GmrSD N-terminal domain minibinder: round-by-round design notes

The target was the N-terminal domain of a GmrSD restriction endonuclease, from a family of bacterial enzymes that cut modified foreign DNA. The binder was a 70-residue helical minibinder.

Target sequence: MSNRIRNAQIFDPRTGEYPVDMYIRWIIGGELDFDANYQREYVWGHEEQQAFLNVVISGFPIGSVALAKAPDWCSRELPYIEVVDGKQRLTTLKKFITNEIPIILADGPLYWRDMTRAEQLAFGRRPLPAIVLDEVTYKDRLAYFMAVNFTGVPQSEEHKRHVMQLMEAAQ
Starting binder sequence: MEEFAKKVKKMSKKEKKQVGEDLFDYYMENFGKMDEEEYALYHEKLDVIEQILAEDSGGSFSEYYFIYFR

Modelled complex:
């Protein structure tokens, strides 16, 4: 029984529906490896950081990240979970919950340490889904990284300006 | 919550881990469906079990959080 589509399958990923709180707990526990050798360095500045944090608090859907068990997790100390995609977002989350950066609101900067417990719980309740790549090979993680980061056609600056003009005209 | 913590602290190490796993499983399945009072109370239970498990492991969070990676 030859199935040409099944035979082409490289990955069998699953989705994890995690609250932001679970990522906070993993960050505090030192569970996440941000520095796999195929990852670029952290490059987000203020604008990107604020855009992401505002997506979290506003209730807009947060785009999924990709996580895997680190290839040597059985024989290593921390960290056990490799970030395959989403390093910029998860590093930004780390910077916020460790009070390195605030969220800039209309009434000024808001640091994690200055939030009430209720505010912290509301922030942590936001969903941040993951593609989970359990115990995949290093070659497979590279293939996933290539597929996610180097395919597709970016929207043009002209198209972005068009949408911004529509936003300015809208009531 | 004092009563929950006292009860759990008397359990064996295996029983404590099972309590943590059951709480995390429920939380992961239901965090979007709880009302705000239920969410806050359940989160308090999570905080308690995490502290107890960390104390049992000599203060390491990592081993206990990893088991909930799904």
């Amino acid at each position: 029984m030859s199935n040409r589509i099944r035979n082409a399958q490289i990955f069998d990923p699953r989705t994890g529906e995690y609250p932001v709180d679970m990522y906070i707990r993993w960050i505090i526990g030192g569970e996440l490896d941000f520095d796999a050798n195929y990852q670029r360095e952290y490059v987000w500045g203020h604008e990107e950081q604020q855009a992401f944090l505002n997506v979290v608090i506003s209730g807009f859907p947060i785009g999924s990240v990709a996580l895997a068990k680190a290839p040597d997790w059985c024989s290593r100390e921390l960290p056990y979970i490799e970030v395959v995609d989403g390093k910029q977002r998860l590093t930004t989350l780390k910077k916020f919950i460790t009070n390195e950066i605030p969220i800039i609101l209309a009434d000024g900067p808001l640091y994690w340490r200055d939030m009430t417990r209720a505010e912290q719980l509301a922030f942590g309740r936001r969903p941040l889904p993951a593609i989970v790549l359990d115990e995949v090979t290093y070659k497979d993680r590279l293939a996933y990284f290539m597929a996610v980061n180097f395919t597709g056609v970016p929207q043009s600056e002209e198209h972005k300006r068009h949408v911004m003009q529509l936003m300015e005209a809208a009531q | 919550m004092e009563e929950f913590a006292k009860k759990v602290k008397k359990m064996s190490k295996k029983e404590k881990k099972q309590v943590g796993e059951d709480l995390f499983d429920y939380y992961m399945e239901n965090f979007g469906k709880m009302d705000e009072e239920e969410y806050a109370l359940y989160h308090e239970k999570l905080d308690v079990i995490e502290q107890i498990l960390a104390e049992d492991s000599g203060g390491s969070f990592s081993e206990y959080y990893f088991i909930y990676f799904r």

The site on the target combined greasy and charged surface. Y18 and P19 lay on a strand, next to a helix carrying D21, M22, R25 and W26. A second helix supplied R117, L121 and R125, and a further patch was formed by K69, W73, Y80, I81 and V132. In the starting design, binder helix 2 covered Y18 and P19, helix 3 faced the arginines with its acidic residues, and helix 4 and the C-terminal tail reached toward W26, W73 and Y80.

All structures and binding effects described here are computed estimates, and only experiments could confirm them. In each round, substitutions were made in the parent sequence, meaning the best design up to that point.

Round 1. The substitution was F31V, near the end of binder helix 2. It underperformed the parent sequence in silico, so F31 stayed. F31 had packed on target Y18 and P19, while its backbone hydrogen-bonded to R125. With valine, the binder could not be placed reliably on the target. Valine is smaller and has no aromatic ring, so it probably covered Y18 and P19 less well.

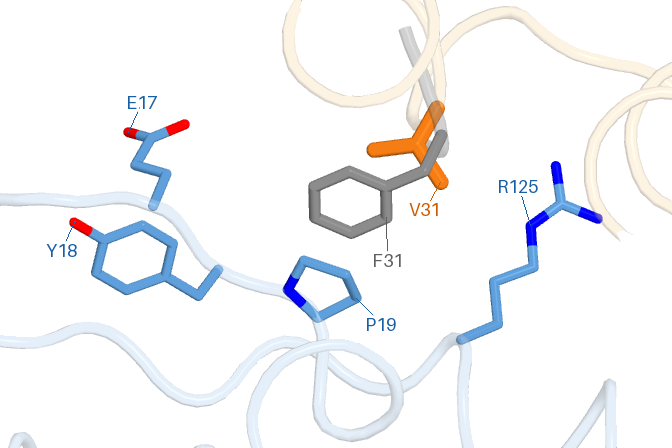
Round 1, F31V laid onto the earlier design's pose, with the old side chain in gray, the new one in orange and target residues E17, Y18, P19 and R125 in blue. Dashes in these pictures mark polar contacts in a single prediction; the description keeps to bonds found in a majority of the models.

Round 2. H43N changed a residue in the middle of binder helix 3. It was predicted to stabilize the complex and was carried into the parent sequence. H43 had hydrogen-bonded to target D21, R25 and R117 and packed on D21 and L121. N43 kept L121 and bonded to R25 through both its side chain and its backbone. Nearby, binder D47 lost its salt bridge with R117, while Y27 gained packing on M22. With contacts both won and lost, the gain is not clearly explained, though a small, neutral, polar side chain may simply sit more easily beside R25.

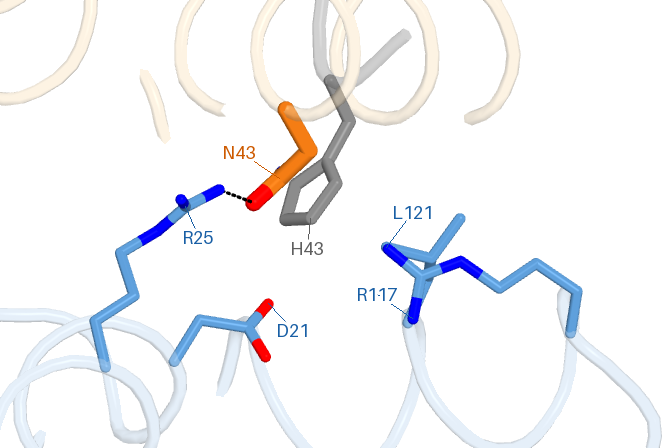
Round 2, H43N beside target residues D21, R25, R117 and L121.

Round 3. Three substitutions were made together on helix 3: E36W, Y39D and A40V. The trio was expected to reduce affinity strongly, and the parent sequence was kept. E36 and A40 had made only marginal contact, with target R125 and L121 respectively. Y39 had done much more: it packed on L121 and R125, and its side chain hydrogen-bonded to D21 and to the backbone of G124 and R125. No dependable pose emerged for the variant. Aspartate would put a negative charge near D21, a plausible problem, but the round could not separate the three changes.

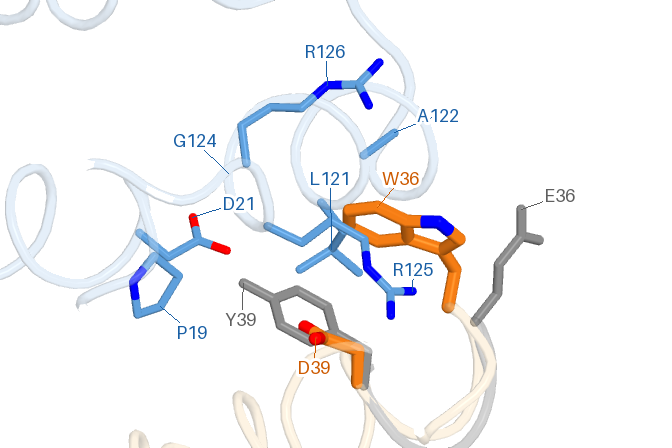
Round 3, E36W and Y39D laid onto the earlier design's pose, near target residues D21, L121, A122, G124 and R125.

Round 4. D47Q and E50S replaced two acidic residues on helix 3. The pair was predicted to destabilize the complex severely and was not adopted. Both D47 and E50 had formed salt bridges with target R25. Glutamine and serine are neutral and cannot do so, which probably left R25 without its charge partners. The prediction no longer gave a trustworthy binding position, and the two losses cannot be weighed separately.

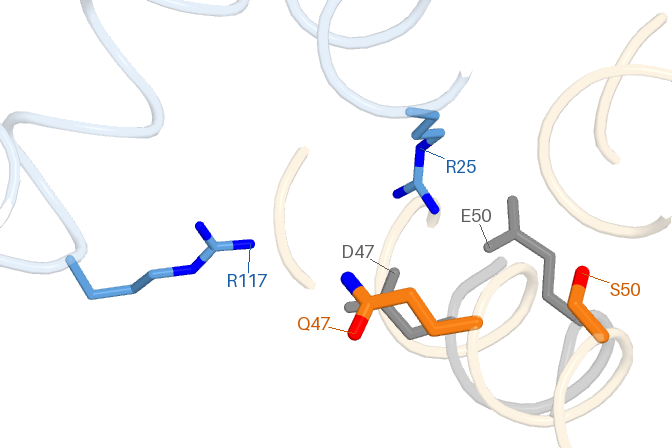
Round 4, D47Q and E50S laid onto the earlier design's pose, near target residues R25 and R117.

Round 5. Y39E on helix 3 was combined with E63R on helix 4 and Y68W in the C-terminal tail. The combination underperformed by a wide margin in silico, leaving the parent sequence unchanged. Y39 had the contacts described in round 3, Y68 had packed on target M22, and E63 had no steady partner. The variant's interface could not be modelled with confidence. As with aspartate, an acid at position 39 would lie close to D21 and might be repelled, but the blame remains shared among three changes.

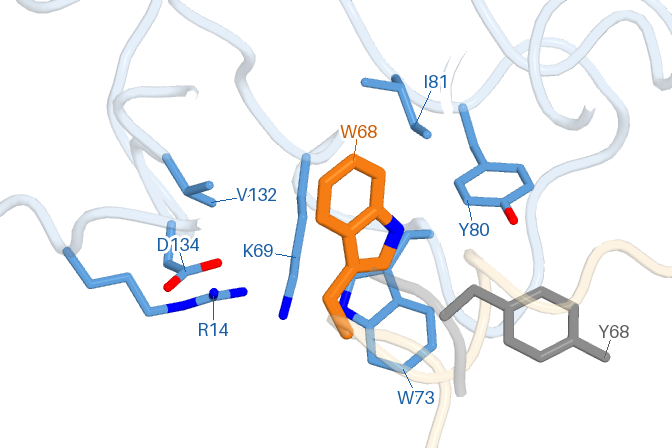
Round 5, Y68W laid onto the earlier design's pose, near target residues R14, K69, W73, Y80, I81, V132 and D134.

Round 6. The substitutions were Y27H on helix 2, L46M on helix 3 and Y65F on helix 4. Together they were expected to reduce affinity sharply, and none was kept. Y27 had packed on target P19 and M22, L46 on R25, and Y65 on E31. The variant had no settled pose to compare. L46M and Y65F are fairly conservative changes, and the earlier contacts do not show which substitution did the harm or why it was so large.

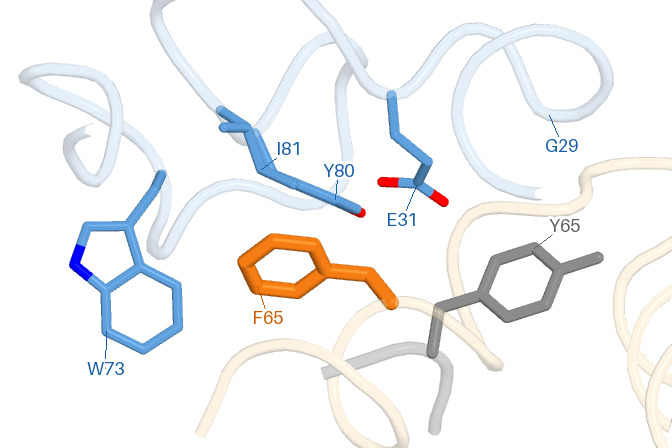
Round 6, Y65F near target residues G29, E31, W73, Y80 and I81.

Round 7. M28Y was a single substitution on helix 2. It was predicted to destabilize the complex strongly, so methionine was retained. M28 had packed on target Y18, P19 and M22. Tyrosine is bulkier and more rigid, and it may not have fitted the space that methionine filled. With no reliable pose for the variant, this remains an inference.

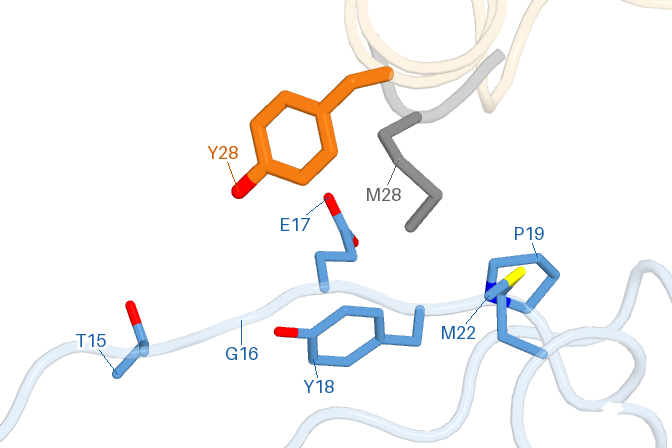
Round 7, M28Y laid onto the earlier design's pose, near target residues E17, Y18, P19 and M22.

Round 8. E36W, one of the three changes in round 3, was tried alone at the start of helix 3. On its own it outperformed the parent sequence in silico and was carried forward. E36 had only grazed target R125, whereas W36 packed on both A122 and R125. The broad aromatic side chain probably made use of surface that glutamate had left largely uncovered. Binder Y39 also gained a side-chain hydrogen bond to the backbone of L121, and E50 gained packing on R25, while Y27 lost M22. Since round 3 started from the same parent sequence, its poor result must have depended on Y39D, A40V or their combination with W36.

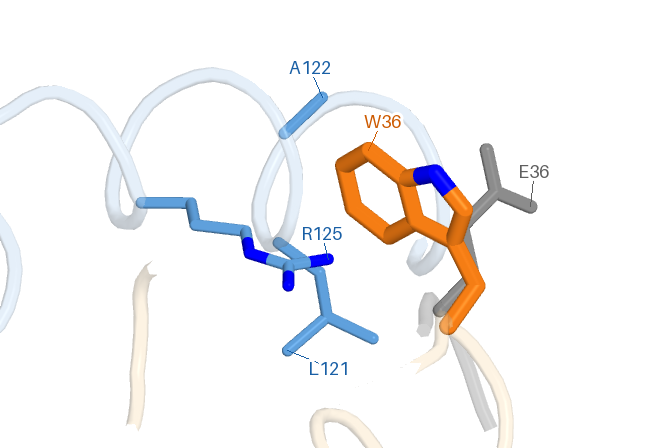
Round 8, E36W near target residues L121, A122 and R125.

Round 9. F31L on helix 2 was tested with F66N on helix 4 and R70Q at the C-terminus. The trio was expected to reduce affinity greatly, and the parent sequence stood. F31 had packed on target Y18, P19, R125 and P127, with a backbone hydrogen bond to R125. Neither F66 nor R70 had a steady target contact in this parent. That makes the loss of the aromatic ring at position 31 the likeliest cause, though the round did not isolate it.

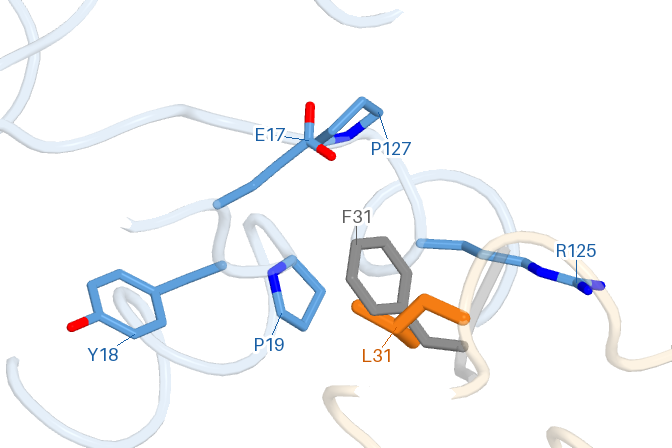
Round 9, F31L laid onto the earlier design's pose, near target residues E17, Y18, P19, R125 and P127.

Round 10. Y68V was made alone in the C-terminal tail. It underperformed heavily in silico and was dropped. Y68 had packed on target W26, and the valine variant could not be docked with any certainty. Losing some cover over W26 might matter, but that one contact does not account for so large a drop.

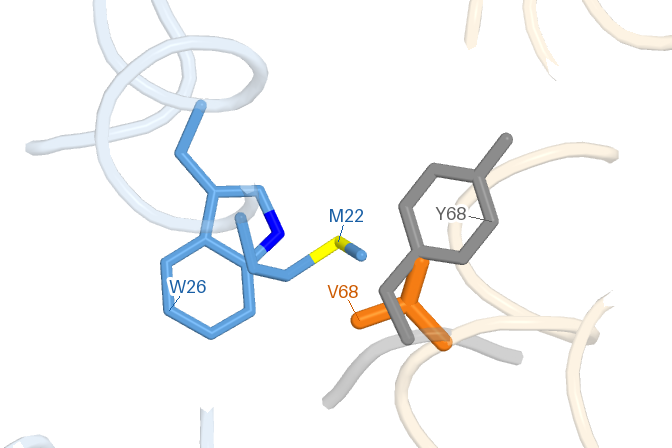
Round 10, Y68V near target residues M22 and W26.

Round 11. F31W on helix 2, D35S in the following loop and Y64L on helix 4 were introduced together. The set was predicted to stabilize the complex, and all three entered the parent sequence. W31 kept the packing of F31 on target Y18, P19, R125 and P127, along with the backbone bond to R125, and its side chain added a hydrogen bond to the backbone of E17. S35 still only brushed R125, and L64 lightly met E31. Y39 lost its bond to the backbone of L121. The larger aromatic at position 31 is the most visible gain, but the three effects were not separated.

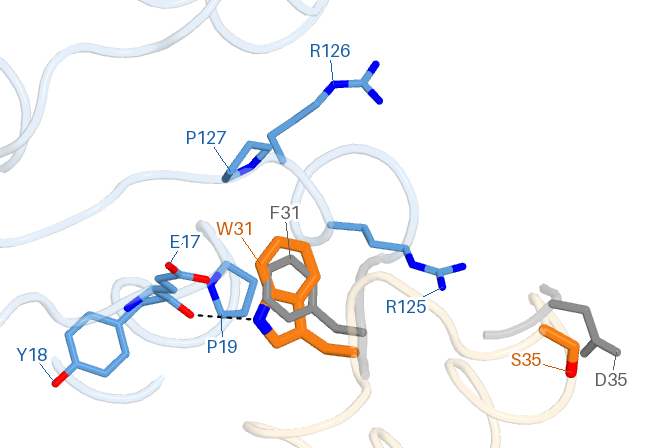
Round 11, F31W and D35S near target residues E17, Y18, P19, R125 and P127.

Round 12. Y27W and G32K were both placed on helix 2. The pair was expected to enhance affinity and became part of the parent sequence. Y27 had packed on target P19 and hydrogen-bonded to D21. W27 gave up that bond but packed on P19, D21, M22 and R25. G32 had scarcely met R125, while K32 formed a salt bridge with E17, a natural match of opposite charges. Binder Y39 now bonded to D21 instead of the backbone of R125, and Y65 gained packing on M22 and R25. The credit belongs to the pair.

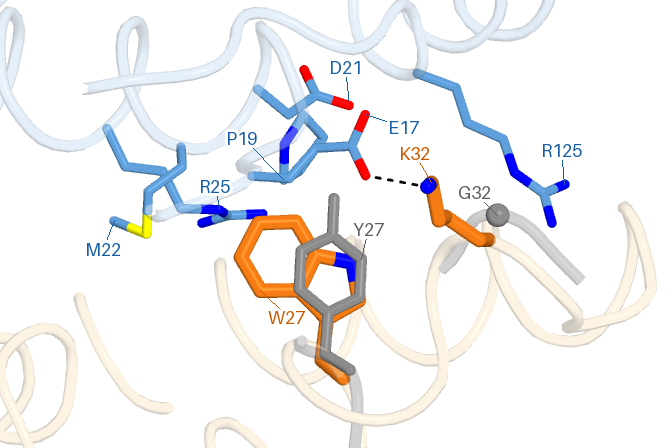
Round 12, Y27W and G32K near target residues E17, P19, D21, M22, R25 and R125.

Round 13. S62Y was a single substitution on helix 4. It performed about level with the parent sequence in silico and was not taken up. S62 had hydrogen-bonded to target E31 and packed on Y80, while Y62 packed on R76 instead. Y65 moved its packing from M22 and R25 to W73, and the backbone bond from Y68 to Y18 disappeared. The new contacts probably did no more than offset the old.

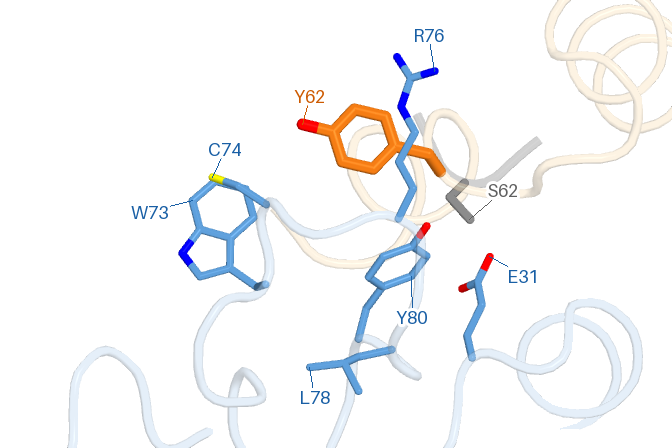
Round 13, S62Y near target residues E31, W73, R76, L78 and Y80.

Round 14. E63Y on helix 4 was paired with Y68F in the tail. The pair was predicted to leave stability essentially unchanged, and the parent sequence was kept. Position 63 had no steady target contact before or after. F68 packed on target R14, Y18, W26 and V132, and its backbone bonded to R14 rather than Y18. Against this, W27 lost R25, and Y65 exchanged M22 and R25 for Y80. Local gains in the tail were thus accompanied by losses elsewhere.

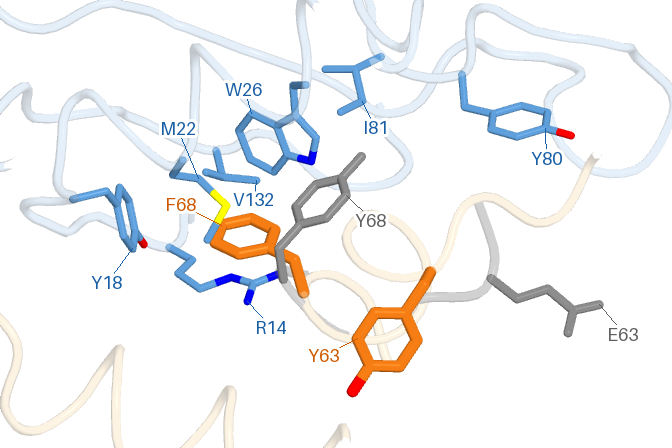
Round 14, E63Y and Y68F near target residues R14, Y18, W26, Y80 and V132.

Round 15. Y68V returned as a single substitution, now in a parent sequence that also carried the changes from rounds 11 and 12. This time it was expected to make little difference to affinity, and tyrosine stayed. V68 still packed on target W26, added Y18, and moved its backbone bond from Y18 to R14, while F69 gained packing on D134. The contrast with round 10 suggests that the sequence around it decides how much position 68 matters, though the contacts do not show how.

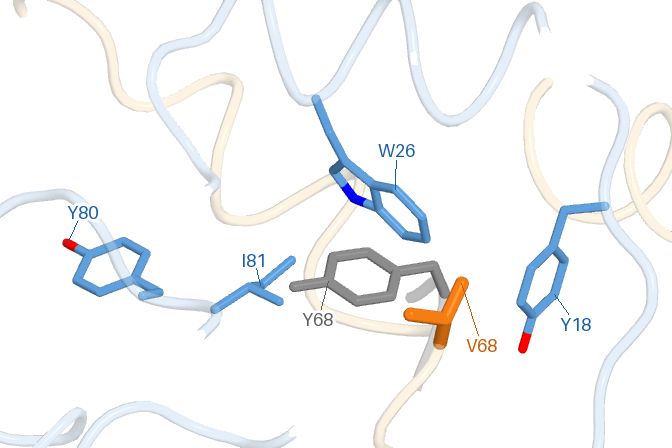
Round 15, Y68V near target residues Y18, W26, Y80 and I81.

Round 16. A40V, N43Y and E50D were made together on helix 3. The trio was predicted to destabilize the complex and was rejected. V40 gained packing on target L121. Y43 packed on D21, R25, R117 and L121 and kept a side-chain bond to R25, but lost the backbone one. D50 kept its salt bridge with R25 but not its packing there. Nearby, W36 lost R125, Y39 lost L121 and L46 lost R25. The added bulk may have disturbed these neighbors, although no single change can be blamed.

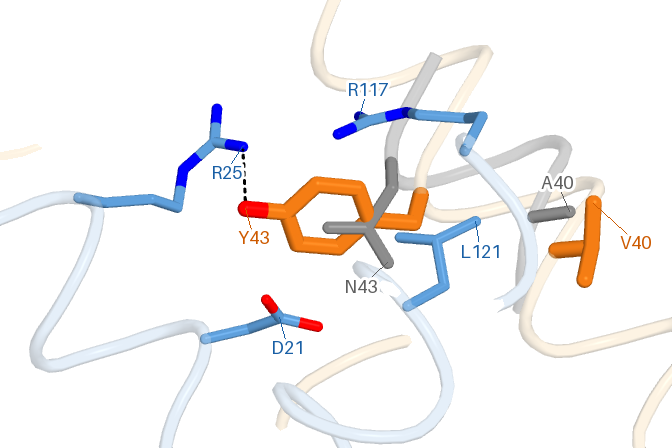
Round 16, A40V and N43Y near target residues D21, R25, R117 and L121.

Round 17. F66R was made alone on helix 4. It came out roughly equal to the parent sequence in silico, so F66 remained. F66 had packed on target W73. R66 packed on W73 and Y80, its side chain hydrogen-bonded to the backbone of W73 and R76, and its own backbone bonded to Y80. F69 gained a backbone bond to K69, while Y68 lost its backbone bond to Y18. The extra polar contacts brought no predicted benefit, perhaps because arginine adds positive charge close to R76.

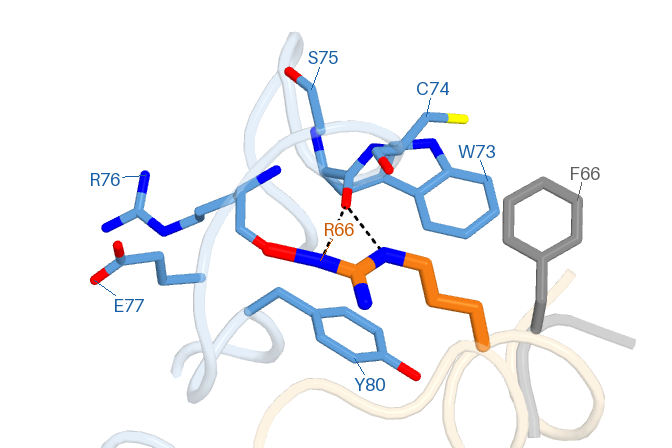
Round 17, F66R near target residues W73, R76 and Y80.

The best design overall was the one reached in round 12. It carried Y27W, F31W, G32K, D35S, E36W, H43N and Y64L, and was predicted to bind far better than the starting design.

Final binder sequence: MEEFAKKVKKMSKKEKKQVGEDLFDYWMENWKKMSWEEYALYNEKLDVIEQILAEDSGGSFSELYFIYFR

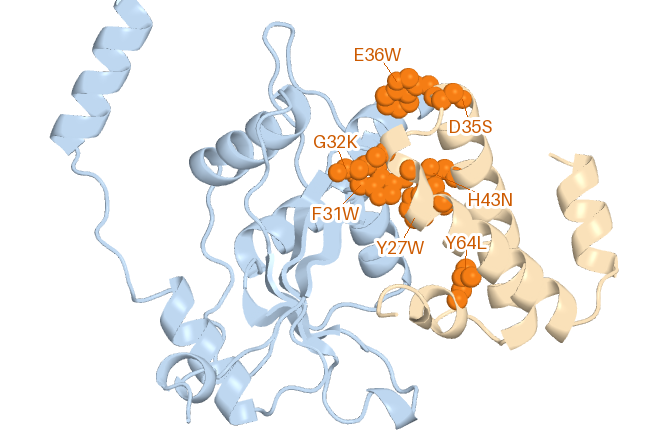
The whole final complex, with the target in pale blue, the binder in pale orange and the side chains that differ from the start as orange spheres.

What this target wants from a binder

The predictions favor a broad aromatic and hydrophobic face on helix 2. Position 31 should be aromatic: valine alone did worse, leucine failed within a trio, and tryptophan appeared in a successful set. Methionine suits position 28 better than tyrosine did. Tryptophan at 27 and lysine at 32 were favored as a pair, the first covering P19, D21, M22 and R25, the second pairing with E17.

On helix 3, tryptophan at 36 is the clearest gain, packing near A122 and R125. Asparagine at 43 was favored over histidine, and tyrosine there belonged to a losing trio. Acids at 47 and 50 suit R25, and neutralizing both was costly. Y39 is best kept, since both acidic replacements, which would sit near D21, came in failed combinations.

Helix 4 and the tail gave less certain lessons. Positions 62 and 66 accepted single changes without benefit, and position 68 became tolerant only in the later sequence. Y65 contacts M22, R25, W26 and E31 in the final model, but its own value was never isolated.

The predictions therefore advise against shrinking the aromatic at 31, removing the acids that face R25, or placing an acid near D21. They also advise against judging a substitution only by the contacts it adds, because neighboring residues often lost theirs in exchange.